The target is the antirestriction protein ArdR from the Pseudomonas syringae group.

Target sequence: MQQLIEALRSTAAKWRAGNLEYREGVVLIWQGAVYGWKDSLRDPSDENPGVYAVNETDHIFIAEGGDECNGAKCWVAAVLDNK

Starting binder: SPKLRKIRYISLEPYKKYKGVRRVYVEGEEEALEEAIKEMIKLAKEYDVNLLSFAIVGDSVNFYFGNKDKEYSEENLERLKALVERFRKLVKSR

Predicted structure:
Amino acid sequence: MQQLIEALRSTAAKWRAGNLEYREGVVLIWQGAVYGWKDSLRDPSDENPGVYAVNETDHIFIAEGGDECNGAKCWVAAVLDNK
Amino acid sequence: SPKLRKIRYISLEPYKKYKGVRRVYVEGEEEALEEAIKEMIKLAKEYDVNLLSFAIVGDSVNFYFGNKDKEYSEENLERLKALVERFRKLVKSR
Repeated sequence: MQQLIEALRSTAAKWRAGNLEYREGVVLIWQGAVYGWKDSLRDPSDENPGVYAVNETDHIFIAEGGDECNGAKCWVAAVLDNK
Repeated sequence: SPKLRKIRYISLEPYKKYKGVRRVYVEGEEEALEEAIKEMIKLAKEYDVNLLSFAIVGDSVNFYFGNKDKEYSEENLERLKALVERFRKLVKSR
């Protein structure tokens, strides 16, 4: 869990540094690679279950439920005690 | 940018799912797509066009502009068309 969280945050940060003059939103990561971005954490059914989303403050979400045909049912926080 | 010359195809289309959204489809080699993403983010700010999302699929990237809840105003659509024309010129630059 800790190693995965660090990898996701690092991947998103590197991508943002090289590609965005920051807009609010989430970086979309599939199997360790950035494939996209959304302006907000929305529309989980657009993504396959198992996609990660990392926001500007390094909060991590995972697309859960559903299936590949219908997309995910919800975004779930992957780290809950980040205070 | 020399990487943008490896873009093969660009289109601007209505997005059937939402009346207020337009899709800019860009096809090309991987390094060209990465550069296209950087340029589109800059152009969206420059032209005051609302970028909603983008995603790479195979050898293409889709950029979605507009608003899911409203029709696209004529003013906003003209700014988007200008953005796309600017991008086409960057792809063709020597």

All structures and outcomes here are computed, and none has been checked by experiment.

## Round 1

Problem: What happens on changing the binder's lysine 38 to glutamate, isoleucine 41 to valine and leucine 52 to glutamine?

Solution: Predicted affinity decreases sharply. In the baseline, Lys38 and Ile41 on helix 2 meet target Gly18, Asn19 and Leu20, while Leu52 on strand 3 makes backbone hydrogen bonds to target Asp39 and Arg42. The variant cannot be placed reliably, so the cause is unclear.

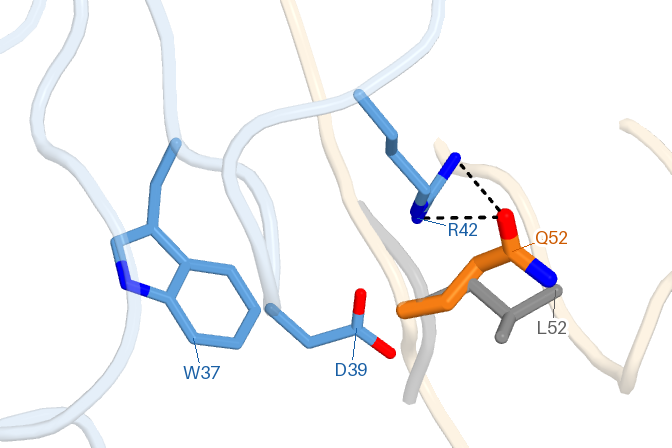
Leucine 52 to glutamine near Trp37, Asp39 and Arg42, with the old side chain gray, the new orange and target residues blue. In every panel, a dashed line is a polar contact in that particular model; the text follows the consensus of the predictions, so the two can differ.

## Round 2

Problem: What follows from valine 57 to lysine, lysine 92 to glutamate and arginine 94 to glutamine?

Solution: Predicted binding is improved, making this the baseline. These positions, in strand 3, helix 3 and the tail, hold no lasting target contact before or after. Ile41 gains packing on target Trp15 and Lys38 loses target Asn19, but the benefit has no clear explanation.

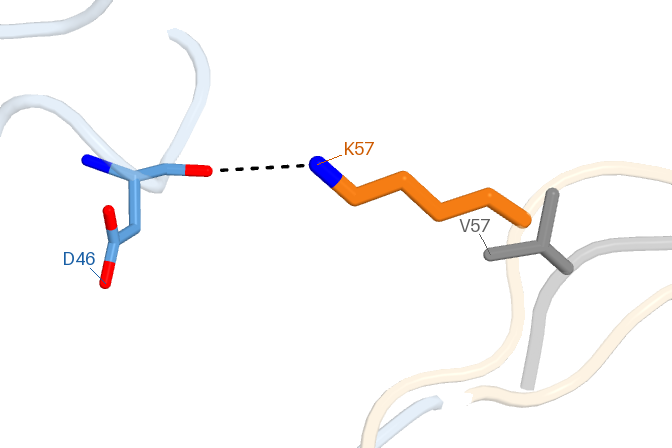
Valine 57 to lysine, with target Asp46.

## Round 3

Problem: How do leucine 52 to lysine and isoleucine 56 to tyrosine fare?

Solution: The pair is predicted to impair binding. Both strand residues keep their backbone bonds, and Tyr56 packs against target Tyr35. Lys52 forms a salt bridge with target Asp39 but approaches target Arg42, whose repulsion may offset it. Ile41 also loses target Trp15 and Asn19.

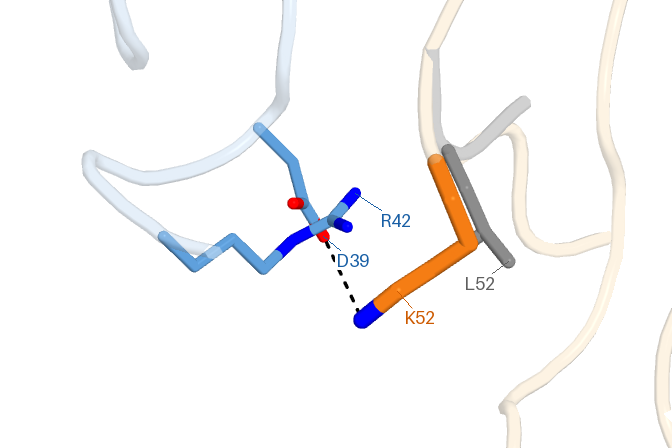
Leucine 52 to lysine, with target Asp39 and Arg42.

## Round 4

Problem: What about leucine 51 to isoleucine with alanine 55 to arginine?

Solution: Predicted affinity decreases. Loop residue 51 still rests on target Trp37. On strand 3, Arg55 trades alanine's packing on target Tyr35 for a salt bridge with target Glu47, close to the positive target Lys38. Mixed charges may again be unhelpful, though Ile41 also loses target Trp15.

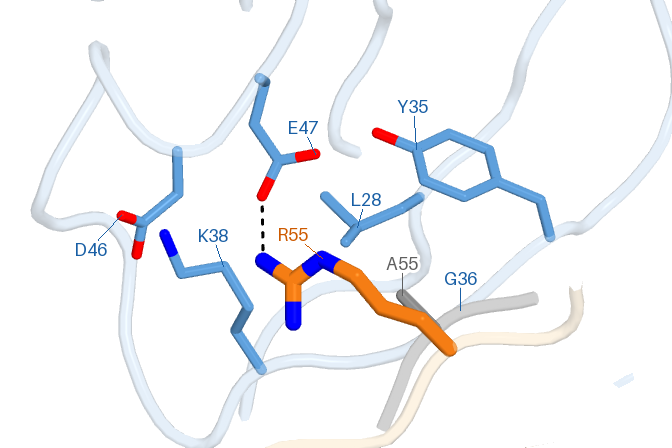
Alanine 55 to arginine, with target Tyr35, Lys38 and Glu47.

## Round 5

Problem: What comes of lysine 17 to leucine, leucine 52 to phenylalanine and isoleucine 56 to asparagine?

Solution: Predicted binding is greatly reduced, and no dependable complex emerges. Leucine cannot reproduce the salt bridge from loop residue Lys17 to target Asp46. Asparagine, a poor strand former, might also weaken residue 56's backbone pairing with target Tyr35.

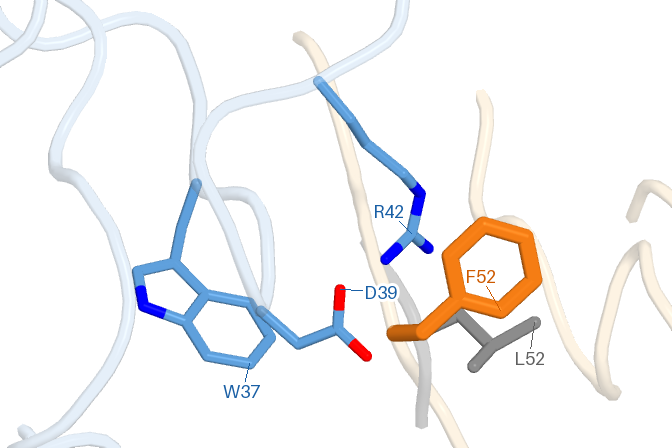
Leucine 52 to phenylalanine, with target Trp37, Asp39 and Arg42.

## Round 6

Problem: How does the binder respond to isoleucine 41 to valine, leucine 52 to glutamine and lysine 57 to tyrosine?

Solution: These edits are predicted to impair binding. The shorter Val41 loses isoleucine's packing on target Trp15, Asn19 and Tyr22, a plausible cost. Gln52 still bonds to target Asp39 and Arg42, and residue 57 stays uninvolved.

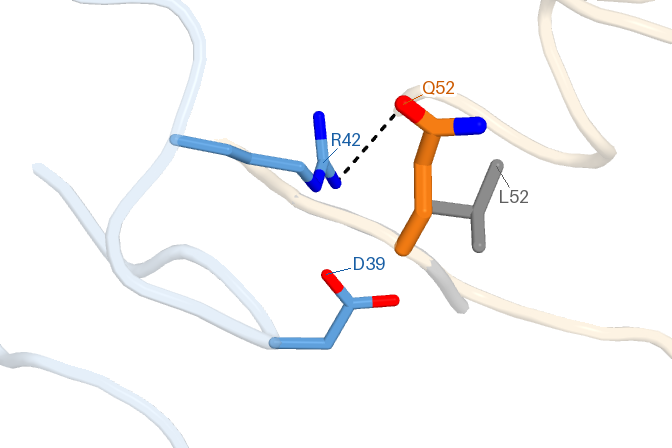
Leucine 52 to glutamine, with target Asp39 and Arg42.

## Round 7

Problem: What does serine 53 to threonine do alone?

Solution: Predicted affinity drops steeply. This strand 3 residue still packs on target Lys38 and adds a hydrogen bond to the backbone of target Trp37, so its contacts do not explain the loss. Threonine's extra methyl group may fit poorly here.

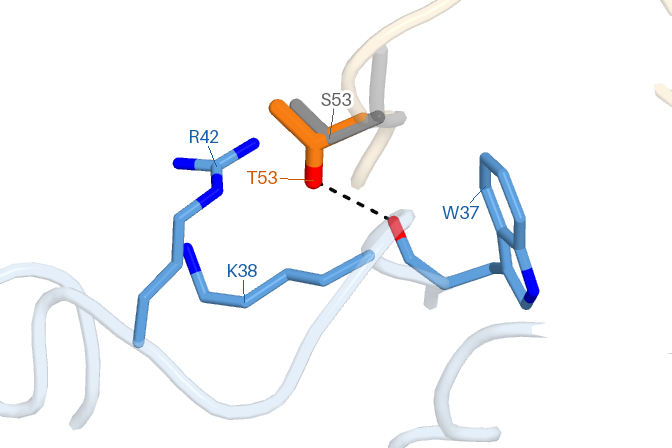
Serine 53 to threonine, with target Trp37, Lys38 and Arg42.

## Round 8

Problem: What results from glutamate 31 to aspartate and isoleucine 41 to tyrosine, both in helix 2?

Solution: Predicted affinity increases, and both edits enter the baseline. Residue 31 makes no persistent contact either way. Tyr41 leaves target Trp15 and Asn19, packs against target Glu21, Tyr22 and Trp37, and hydrogen-bonds to target Glu24. Binder Ile37 also engages target Tyr22, and Lys38 bonds to target Gly18. Better coverage of the aromatic patch may help, though neither edit is isolated.

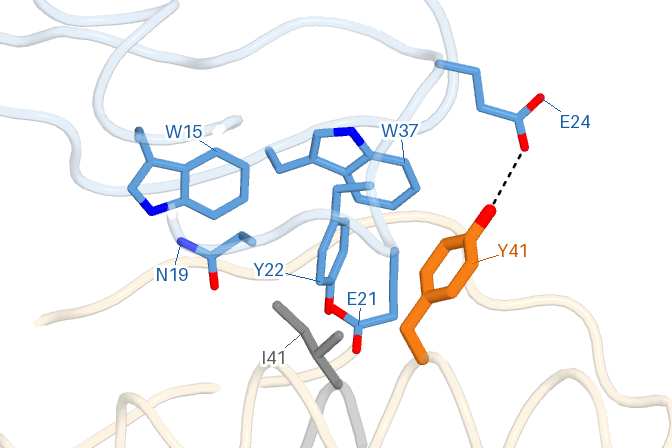
Isoleucine 41 to tyrosine, with target Glu21, Tyr22, Glu24 and Trp37.

## Round 9

Problem: What is the effect of tyrosine 41 to tryptophan, lysine 42 to alanine and alanine 55 to glycine?

Solution: Predicted binding is much reduced. Trp41 keeps target Tyr22 and Trp37 but exchanges Glu21 and Glu24 for Trp15 and Leu20. Ala42, on helix 2, gives up lysine's salt bridge with target Glu21. Residue 55 only grazes the target either way, but glycine may loosen the strand, as Ile56 stops packing on target Tyr35.

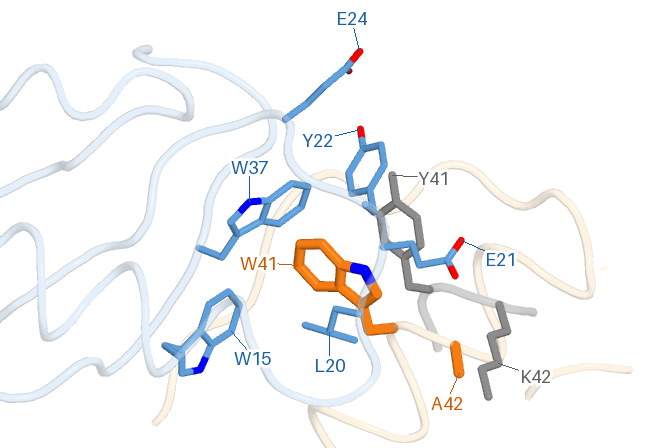
Tyrosine 41 to tryptophan and lysine 42 to alanine, with target Trp15, Glu21, Tyr22 and Trp37.

## Round 10

Problem: And tyrosine 41 to tryptophan by itself?

Solution: Predicted binding is essentially unchanged, so the baseline keeps tyrosine. Tryptophan packs on the same target residues, hydrogen-bonding to Glu21 instead of Glu24. The previous loss therefore probably involves Ala42, Gly55 or their combination with Trp41.

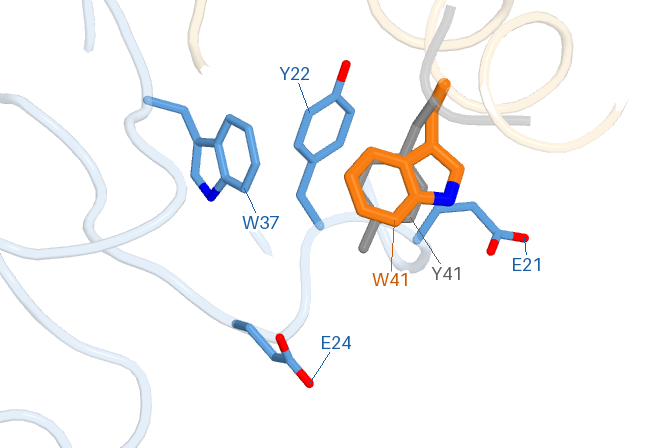
Tyrosine 41 to tryptophan, with target Glu21, Tyr22, Glu24 and Trp37.

## Round 11

Problem: How do lysine 38 to leucine, leucine 51 to methionine and serine 53 to threonine perform?

Solution: Together they are predicted to impair binding severely. Leu38 touches target Asn19 but loses lysine's hydrogen bond to target Gly18, and Met51 keeps target Trp37 while losing Tyr22. Thr53 repeats its round 7 contacts and could account for the decline alone.

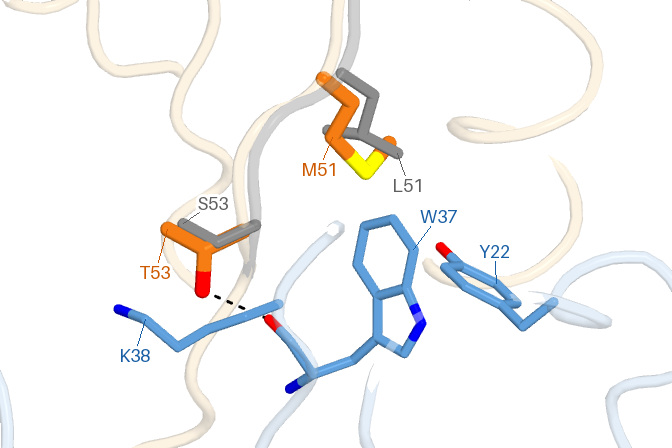
Leucine 51 to methionine and serine 53 to threonine, with target Tyr22, Trp37 and Lys38.

## Round 12

Problem: What happens with isoleucine 37 to threonine?

Solution: Predicted affinity decreases greatly. This helix 2 residue keeps its backbone hydrogen bond to target Tyr22 but no longer packs against it. A smaller, polar side chain probably covers the ring poorly. Tyr41 also loses its bond to target Glu24.

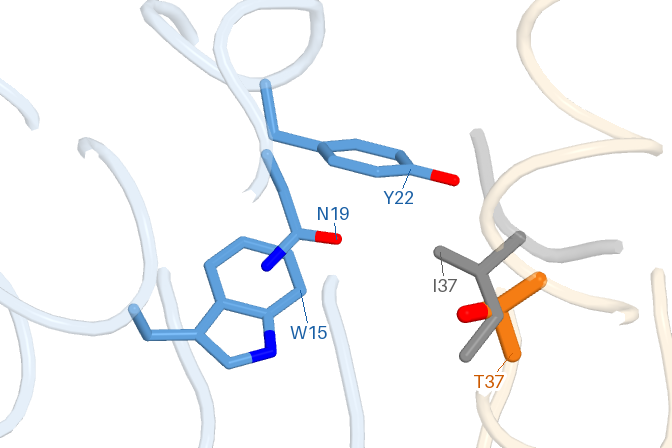
Isoleucine 37 to threonine, with target Trp15, Asn19 and Tyr22.

## Round 13

Problem: What does tyrosine 41 to glycine do?

Solution: The edit is predicted to improve binding greatly and joins the baseline. Tyrosine's packing and its bond to target Glu24 disappear, while the backbone of Gly41 hydrogen-bonds to target Tyr22. Removing the side chain may let Tyr22 settle against the helix. This looks like a distinct way of fitting, since the other variants show no steady preference for smaller residues.

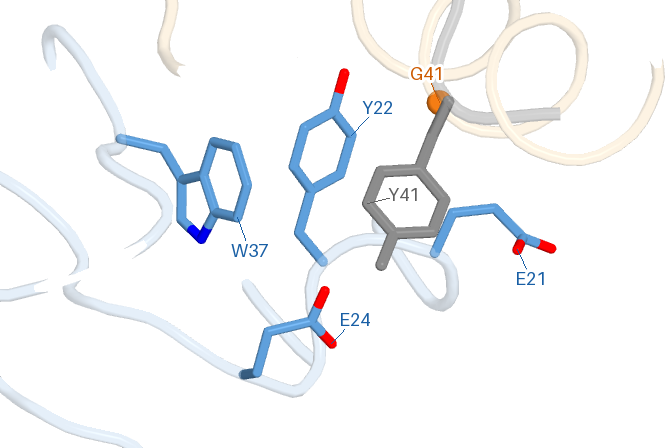
Tyrosine 41 to glycine, with target Glu21, Tyr22, Glu24 and Trp37.

## Round 14

Problem: What follows from glycine 41 to phenylalanine, serine 53 to phenylalanine and phenylalanine 63 to asparagine?

Solution: Predicted binding is sharply reduced, leaving the binder's placement uncertain. The new rings may crowd target Tyr22 at position 41 and target Lys38 at position 53. Phe63, on strand 4, only brushes target Tyr22, but its replacement could destabilize the binder's fold.

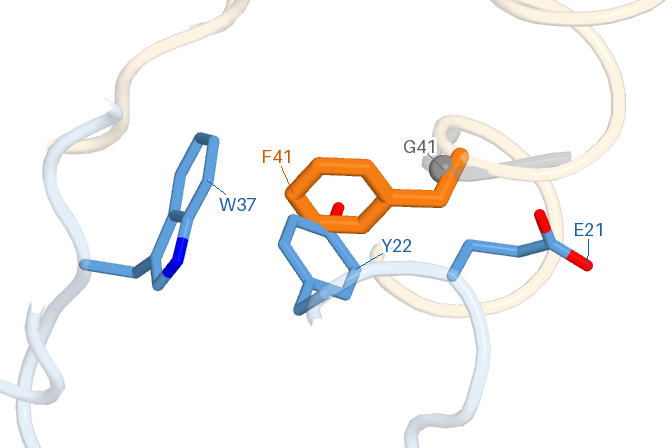
Glycine 41 to phenylalanine, overlaid on the baseline pose, with target Glu21, Tyr22 and Trp37.

## Round 15

Problem: What about leucine 51 to tyrosine, phenylalanine 63 to tyrosine and lysine 68 to asparagine?

Solution: Predicted affinity falls substantially, and the binder shifts. Tyr51 lies against target Lys38 instead of Tyr22 and Trp37, while both Tyr63 and Ile37 lose touch with target Tyr22. Loop residue 68 swaps its salt bridge with target Asp43 for hydrogen bonds to target Arg42, Asp43 and Asp46. These apparently cannot replace the lost aromatic packing.

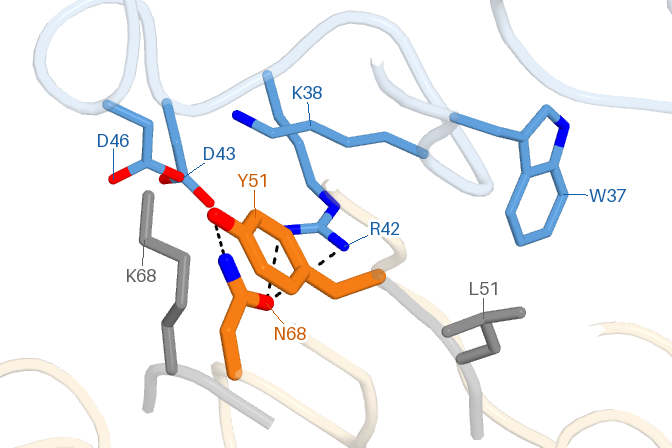
Leucine 51 to tyrosine and lysine 68 to asparagine, with the old binder overlaid on the variant's pose near target Trp37, Lys38, Arg42, Asp43 and Asp46.

## Round 16

Problem: What does lysine 89 to glutamate do?

Solution: Predicted binding stays about the same, and the edit is not kept. Neither side chain at this helix 3 position engages the target, which probably explains why reversing the charge matters little.

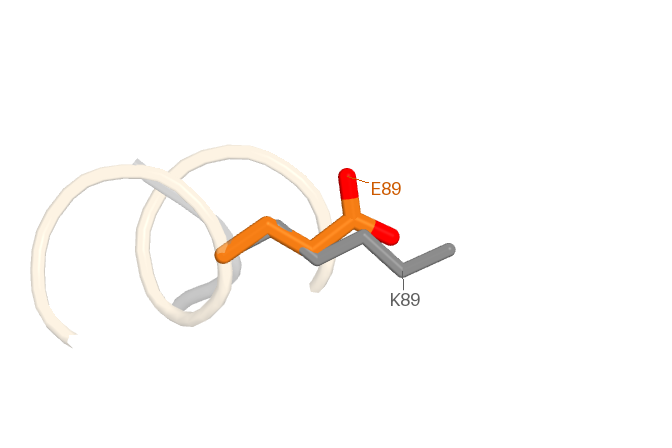
Lysine 89 to glutamate, with no target residue near enough to draw.

## What the predictions favor

The best design comes from round 13 and carries Asp31, Gly41, Lys57, Glu92 and Gln94. Its interface is confidently modelled, and its predicted binding is far better than the starting binder's.

Final binder: SPKLRKIRYISLEPYKKYKGVRRVYVEGEEDALEEAIKEMGKLAKEYDVNLLSFAIKGDSVNFYFGNKDKEYSEENLERLKALVERFRKLVESQ

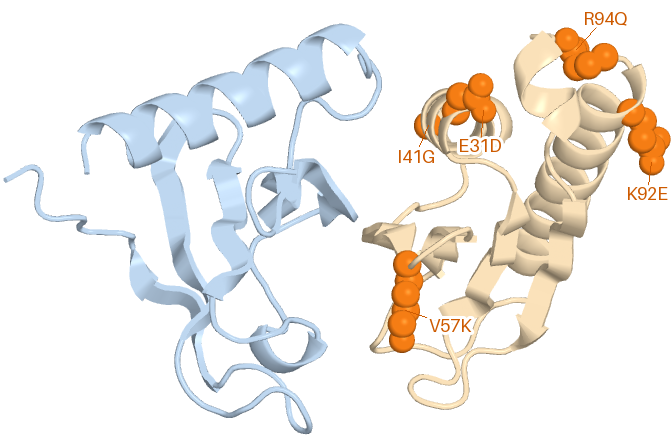
The final complex, with the target pale blue, the binder pale orange and side chains that differ from the start as orange spheres.

The predictions favor a binder strand whose backbone at Leu52, Phe54 and Ile56 pairs with target Asp39, Trp37 and Tyr35. Hydrophobic Ile37, Leu51 and Phe54 cover the target's aromatic patch around Trp15, Tyr22 and Trp37. Position 41 does best as glycine, offering its backbone to target Tyr22, and position 53 as serine.

Around this core, the favored design keeps binder Lys17 and Lys68 opposite target Asp46 and Asp43, and Lys42 and Lys45 beside target Glu21, though none is tested alone. The clearest edits to avoid are threonine at 37 or 53. Combined edits also caution against positive charges at 52 or 55, which approach target Arg42 or Lys38, and against trading aromatic packing for extra polar contacts.